Researcher: The target is a dodecin domain-containing protein from the PVC group: MSASQEKKNQNHFEHSDIIRIIGHSHKSFDDAVEMAIKQLTSPQPGHDHHPNRKLVAFKIVEMGGALEHDPQQKNCDIIHFSVTMDIEARHVHSS

The starting nanobody, numbered sequentially along its chain, is: EVQLVESGGGLVQAGGSLRLSCVASGITISGDELAWYRQPPGNERDWVATIVGDKTFYADSVKGRFTVSRDNAKNTLYLQMNSLEPEDTATYYCWDQDNPIWGQGTLVTVSS

Computed backbone of the complex, before any changes:
């Protein structure tokens, strides 16, 4: 019996949320993904952190970018990367 | 200590304008990818605008009304907001992609 079949029955005892977020970068898709995660985890003065929220996985929903191209030139540059992600977060119970 | 400090928020009538500032200290923002985000009451933080080099990018909901800019000599990022709508009501945050921390934000309230 494979563990994947038992996981298909869904564990209804877990508290999971999906956070939709867009990462942005002028460098790469990899950086855009990292920055999307850092938007949620970076310190913010005067605000409570989310100590009860554990980020566990992500899925890419959409990838896109902006181009700079002068039709008189042979080069076409990618100047912006965007990635829409769904991040799975689980509620961590405090004791 | 690295800090981003937003200012310029306030109460404004629909159709009005505001200019937000974000002053960085402890880092130099020249050459960085910089952005504005906003968090409407009771909602998640949304991307508004990005500036990198001479290039700017905007969320569809603000195109044509908002302009992002920077003054490297003052180590400051700006957001000029024109034709404000009640839906623009939010706390506005600046973000340095190359030194990813959040400021405390500045509240913009747009009344009818």
């Amino acid at each position: 019996m494979s563990a994947s079949q038992e996981k298909k029955n869904q564990n209804h005892f877990e508290h999971s949320d999906i956070i939709r977020i867009i990462g942005h970068s002028h460098k790469s898709f990899d950086d855009a993904v990292e920055m999307a995660i850092k938007q949620l985890t970076s310190p913010q003065p005067g605000h409570d952190h989310h100590p009860n929220r554990k980020l566990v996985a992500f899925k890419i929903v959409e990838m896109g970018g902006a181009l700079e191209h002068d039709p008189q030139q042979k080069n076409c540059d990618i100047i912006h990367f965007s990635v829409t992600m769904d991040i799975e977060a689980r509620h961590v119970h405090s004791s | 200590e690295v800090q981003l400090v937003e200012s310029g928020g306030g109460l404004v009538q629909a159709g009005g304008s505001l200019r937000l500032s974000c002053v960085a200290s402890g880092i130099t923002i020249s050459g960085d990818e910089l952005a504005w985000y906003r968090q409407p009451p009771g909602n998640e933080r949304d991307w508004v605008a990005t500036i990198v080099g001479d290039k700017t990018f905007y969320a569809d909901s603000v195109k044509g009304r908002f302009t992002v800019s920077r003054d490297n000599a003052k180590n400051t990022l700006y957001l000029q907001m024109n034709s404000l709508e009640p839906e623009d009501t939010a706390t506005y945050y600046c973000w340095d992609q190359d030194n990813p921390i959040w400021g405390q934000g500045t509240l913009v309230t747009v009344s009818s």

Modeller: Every structure and effect on binding here is a computed prediction rather than a measurement.

Researcher: Suppose the first trial swaps E33K+F57I into the binder. Is that an upgrade?

Modeller: No, a large predicted downgrade. Glu33 in CDR1 hydrogen-bonds to the target's His26 and its backbone, while Phe57 in CDR2 rests against target Ile79 and His80. The variant has no reliable pose, and either mutation could be responsible.

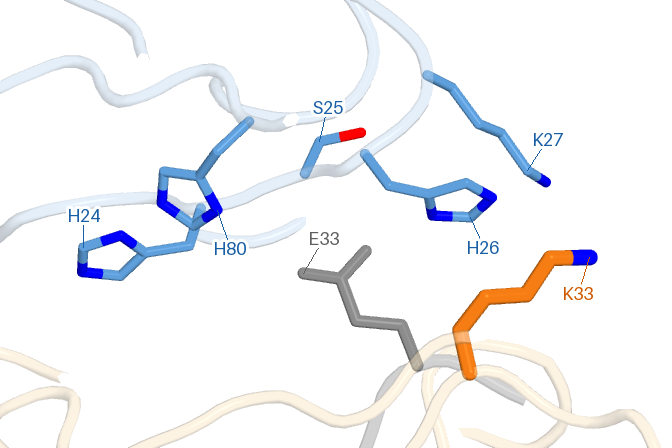
E33K near target Ser25, His26 and Lys27, with the old side chain gray, the new one orange and target residues blue. The close-ups each come from a single predicted structure, whose polar contacts are dashed; the text goes by what most predictions agree on, which may be fewer bonds.

Researcher: Could F57K boost affinity?

Modeller: Yes, it is predicted to. Lys57 keeps contact with target His80 and trades Ile79 for Ala66. A flexible chain with a polar tip may suit this spot better than an aromatic ring. This design becomes the incumbent.

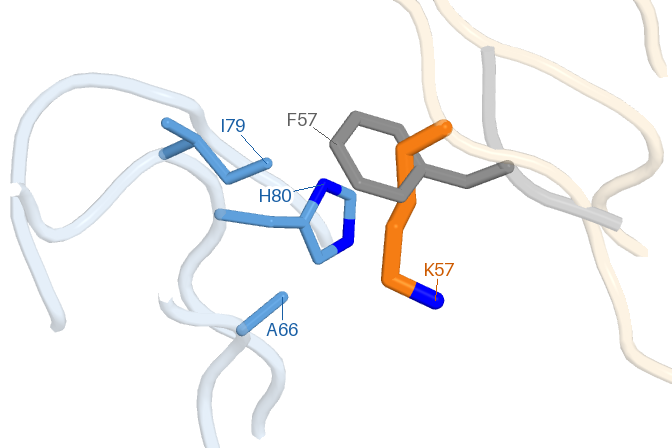
F57K with target Ala66, Ile79 and His80.

Researcher: Does K57F+Q97E make the binder less effective?

Modeller: Yes, predicted binding is weaker, with no dependable pose. Gln97 in CDR3 touches target Met35 and hydrogen-bonds to Asp31 and the His24 backbone. Glutamate would bring a negative charge near Asp31, but undoing Lys57 could also explain the loss.

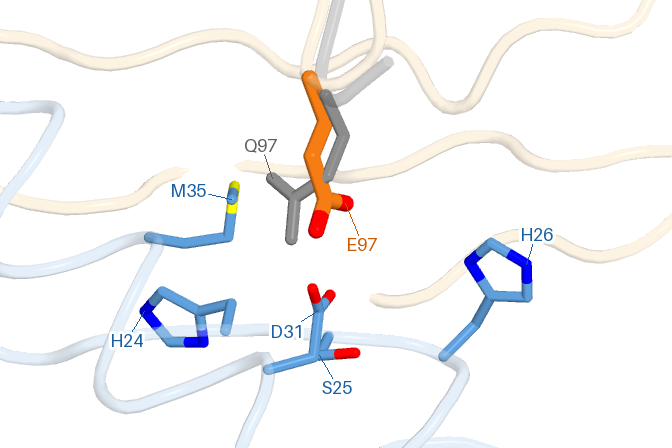
Q97E with target His24, Asp31 and Met35.

Researcher: Would K55D be an upgrade?

Modeller: No, a steep downgrade in the predictions. Lys55 in CDR2 forms a salt bridge with target Glu68. Aspartate plausibly turns that attraction into repulsion, though its placement is uncertain.

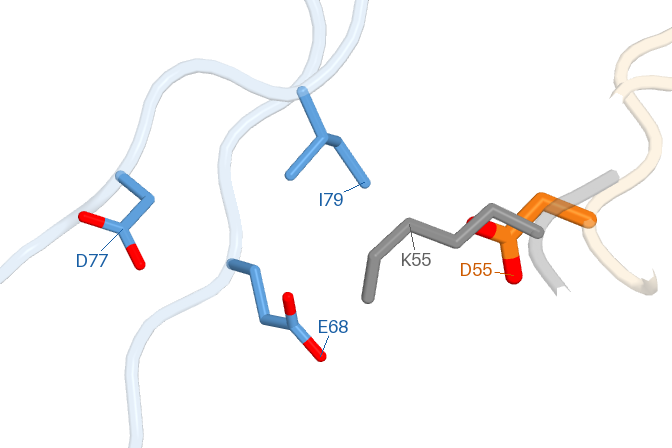
K55D with target Glu68, Asp77 and Ile79.

Researcher: Could E33S+W95Q strengthen binding?

Modeller: No, modelled binding falls sharply and no clear pose emerges. Serine may be too short to keep Glu33's bonds to target His26. Glutamine lacks the broad ring that CDR3's Trp95 lays against Lys38 and Ser42. This trial cannot separate the two.

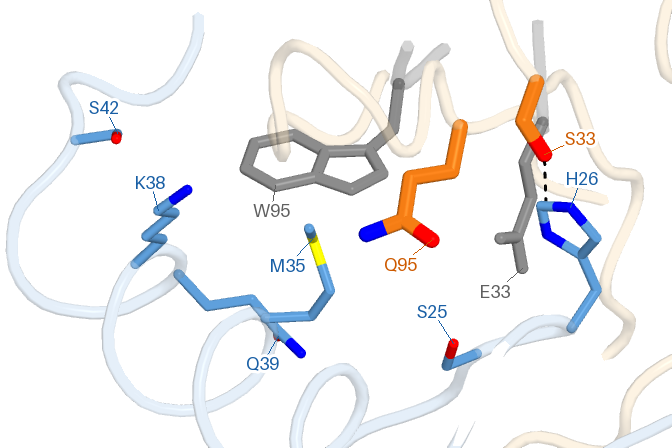
E33S+W95Q with target Ser25, His26, Lys38 and Ser42.

Researcher: Does T50S+D98Y weaken the binder?

Modeller: Yes, considerably, by prediction. Thr50 in CDR2 only grazes target His80, whereas Asp98 in CDR3 forms a salt bridge with Lys27. Losing that charge pair is a plausible cause, but both residues change and the new pose is unresolved.

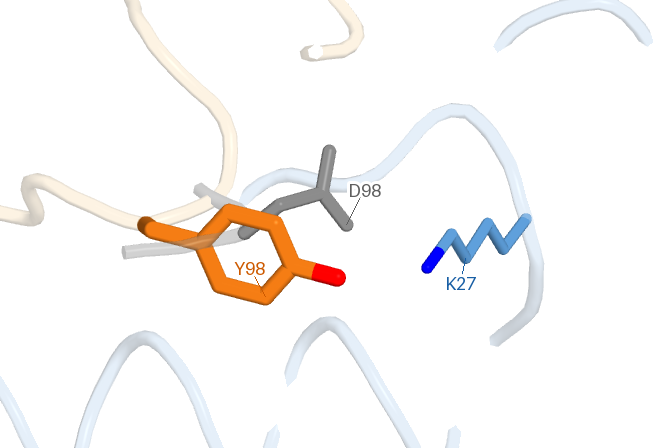
D98Y with target Lys27.

Researcher: Suppose K57F+N99S goes in. Is that an improvement?

Modeller: No, a predicted step down, without a trustworthy pose. Asn99 in CDR3 has no consistent target contact, while Lys57 lies against Ala66 and His80. Phenylalanine has already fared worse than lysine there, so the reversion may be explanation enough.

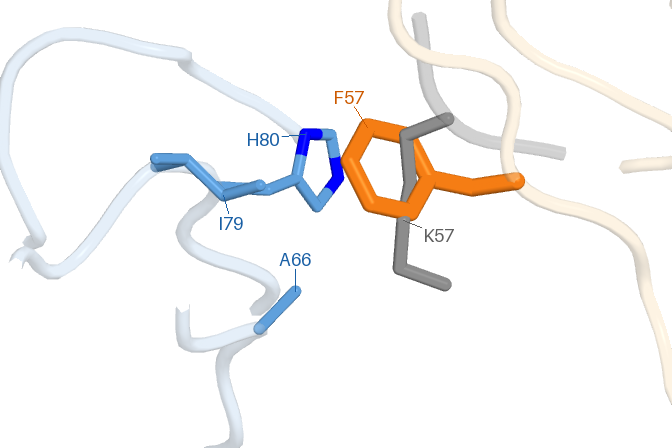
K57F with target Ala66, Ile79 and His80.

Researcher: Could V52Q raise affinity?

Modeller: No, expected affinity drops a long way. Val52 in CDR2 sits against target His26. The longer glutamine may not fit there, although the variant docks too uncertainly to confirm it.

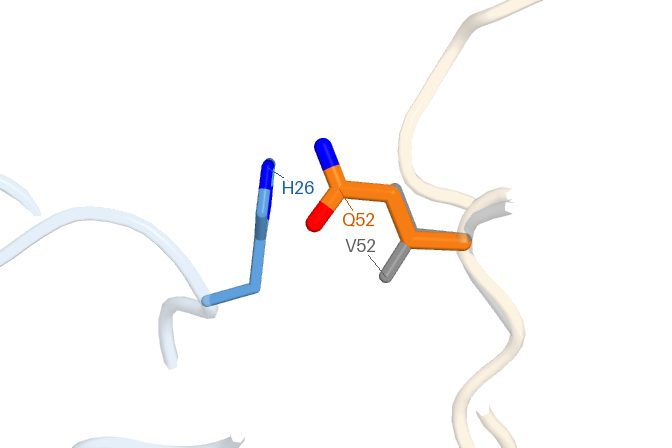
V52Q, laid onto the earlier design's pose, with target His26.

Researcher: Does V52T+K57S make binding less effective?

Modeller: No, it is predicted to be far more effective. Thr52 keeps valine's shape and contact with target His26, and adds a hydrogen bond to it. Ser57 gives up Ala66 but hydrogen-bonds to both His26 and His80. Small hydroxyl side chains appear to suit these histidines, whose rings can donate or accept hydrogen bonds.

The binder's Thr50 and Lys55 now also touch His26, while Glu33 loses its bond to that side chain and Lys55 loses its salt bridge. Both mutations carry forward in the new incumbent.

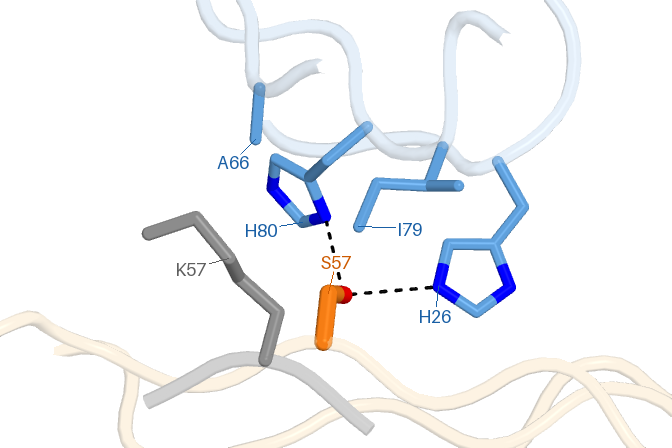
K57S with target His26, Ala66, Ile79 and His80.

Researcher: Would S57F be an upgrade?

Modeller: No, a major computed downgrade. Phenylalanine touches target Ala66, Ile79 and His80 but cannot make serine's hydrogen bonds. Glu33's bond to the His26 side chain and Lys55's salt bridge return without compensating. Since Thr52 stays, this shows that Ser57 matters to the prediction in its own right.

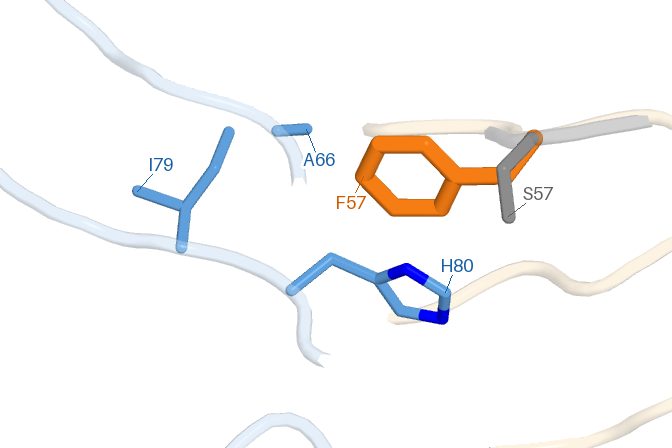
S57F, the old binder laid onto the new pose, with target Ala66, Ile79 and His80.

Researcher: Could E33S alone boost binding?

Modeller: No, predicted binding declines steeply, leaving no convincing pose. Glu33 sits near the like-charged target Asp31, but it also touches Ser25 and His26 and hydrogen-bonds to the His26 backbone. Those contacts apparently outweigh the repulsion, and serine probably cannot reach them.

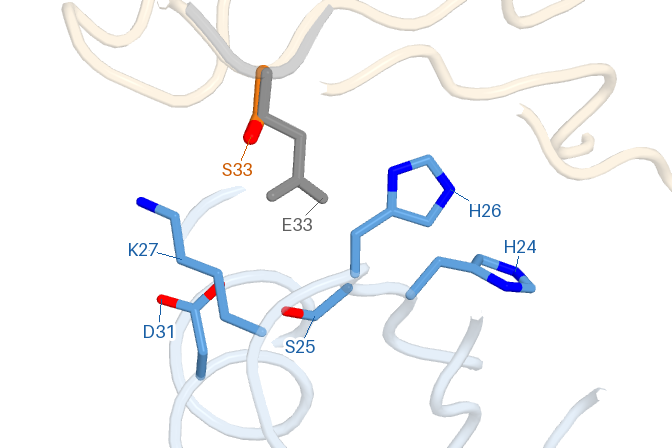
E33S with target Ser25, His26 and Asp31.

Researcher: Does K55R leave the binder less effective?

Modeller: No, about equally effective in the model. Arginine keeps lysine's charge and its contacts with target His26 and Ile79. It adds a hydrogen bond to the His26 backbone for no clear gain, so the incumbent keeps Lys55.

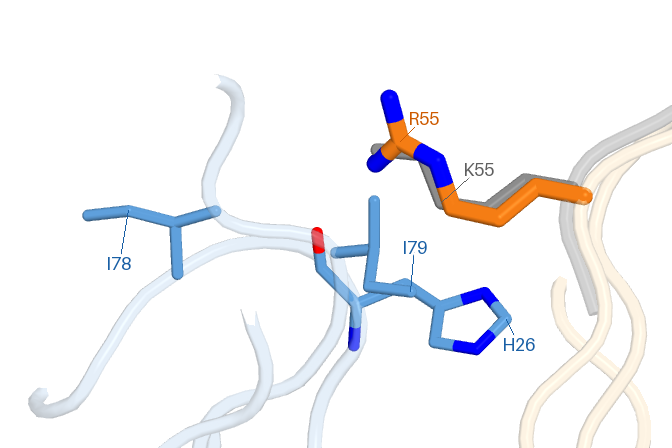
K55R with target His26, Ile78 and Ile79.

Researcher: Suppose we take K55R+Q97L. Is that better?

Modeller: No, it is predicted to be much worse. Leu97 still touches target Met35 but cannot hydrogen-bond to Asp31 or the His24 backbone. Arg55 loses Ile79, and the binder's Tyr37 loses His24. K55R alone is neutral, which points to leucine or the combination; a greasy side chain may sit badly in this partly polar site.

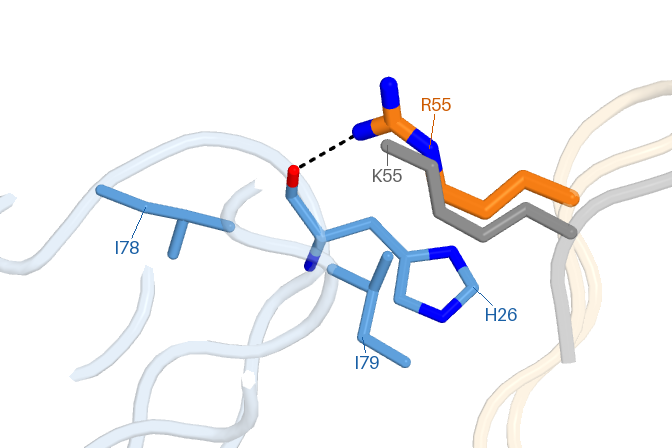
K55R with target His26, Ile78 and Ile79.

Researcher: Could T50H+S57Y improve affinity?

Modeller: No, computed affinity is far lower. His50 touches target His24 instead of His26, and Tyr57 lies against Ile79 and His80 without serine's hydrogen bonds. Thr52 loses its bond to His26, and Lys55 leaves His26 to pair with Glu68 again. The bulkier rings seem to disrupt the arrangement around the histidines, though their separate effects are unknown.

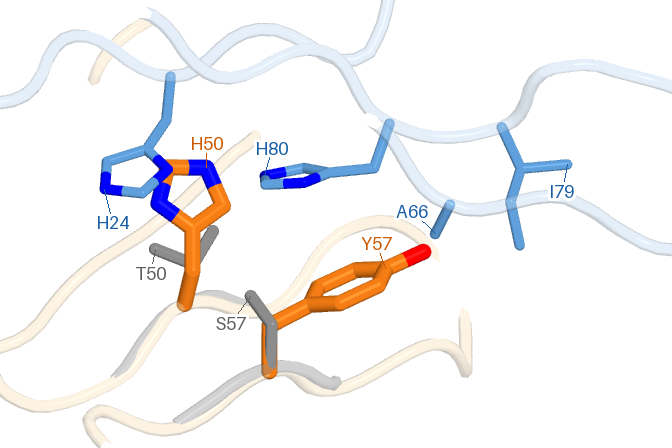
T50H+S57Y, the old binder laid onto the new pose, with target His24, Ile79 and His80.

Researcher: Does E33Y+K55L weaken binding?

Modeller: Yes, predicted binding is far weaker, and the pose is uncertain. Tyrosine replaces the carboxylate that bonds to the target's His26 backbone, while leucine shortens and neutralizes the side chain lying along His26 and Ile79. Losing Glu33 is costly elsewhere, but leucine may contribute too.

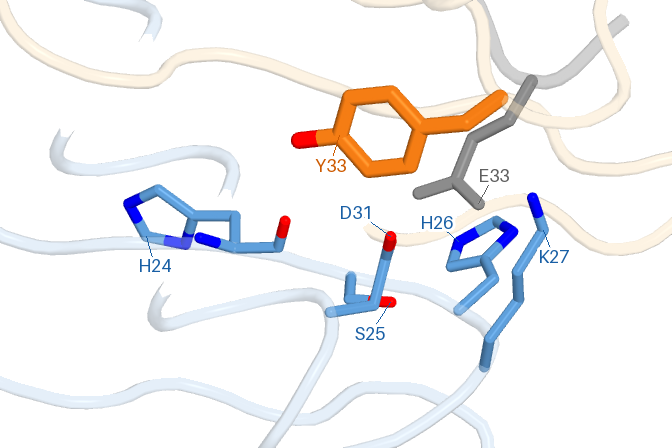
E33Y, laid onto the earlier design's pose, with target Ser25, His26 and Asp31.

Researcher: Would Q97N be an upgrade?

Modeller: No, the prediction is more of a wash. The shorter Asn97 keeps target Met35 but drops the hydrogen bonds to Asp31 and the His24 backbone. Those bonds therefore look dispensable, and their loss alone does not explain the leucine result; staying polar may matter more. The incumbent keeps Gln97.

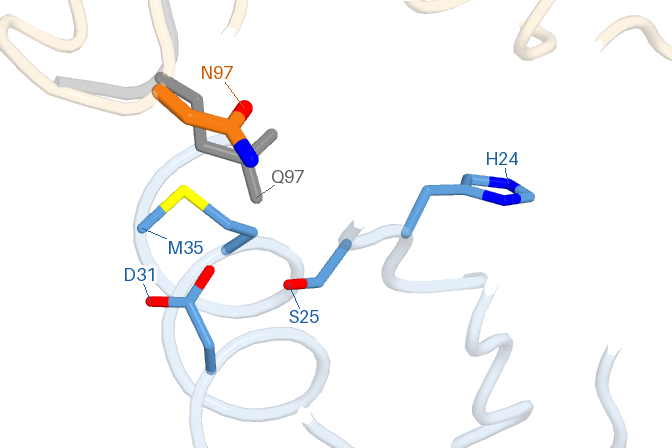
Q97N with target His24, Asp31 and Met35.

Researcher: Which design is best overall?

Modeller: The one carrying V52T+F57S relative to the start. Its predicted binding is far better, with moderate confidence in the interface.

Its sequence is: EVQLVESGGGLVQAGGSLRLSCVASGITISGDELAWYRQPPGNERDWVATITGDKTSYADSVKGRFTVSRDNAKNTLYLQMNSLEPEDTATYYCWDQDNPIWGQGTLVTVSS

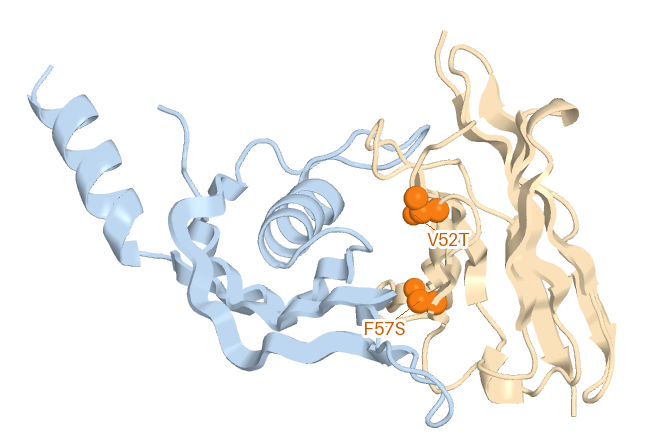
The whole final complex, target pale blue and binder pale orange, with side chains that differ from the start as orange spheres.

Researcher: What does this target want from a binder?

Modeller: The predictions favor small hydroxyl side chains facing target His26 and His80: serine at binder position 57, with threonine at 52. They also favor glutamate at 33 for the His26 backbone, lysine or arginine at 55, and glutamine or asparagine at 97.

In the modelled complex, the binder's Asp98 pairs with target Lys27, while Tyr37, Trp95, Pro100 and Trp102 cover the stretch from Met35 to Gln44. These look worth keeping, though none is tested alone.

The predictions argue against aromatic rings at 57, glutamine at 52, aspartate at 55, replacing Glu33 and, less certainly, leucine at 97.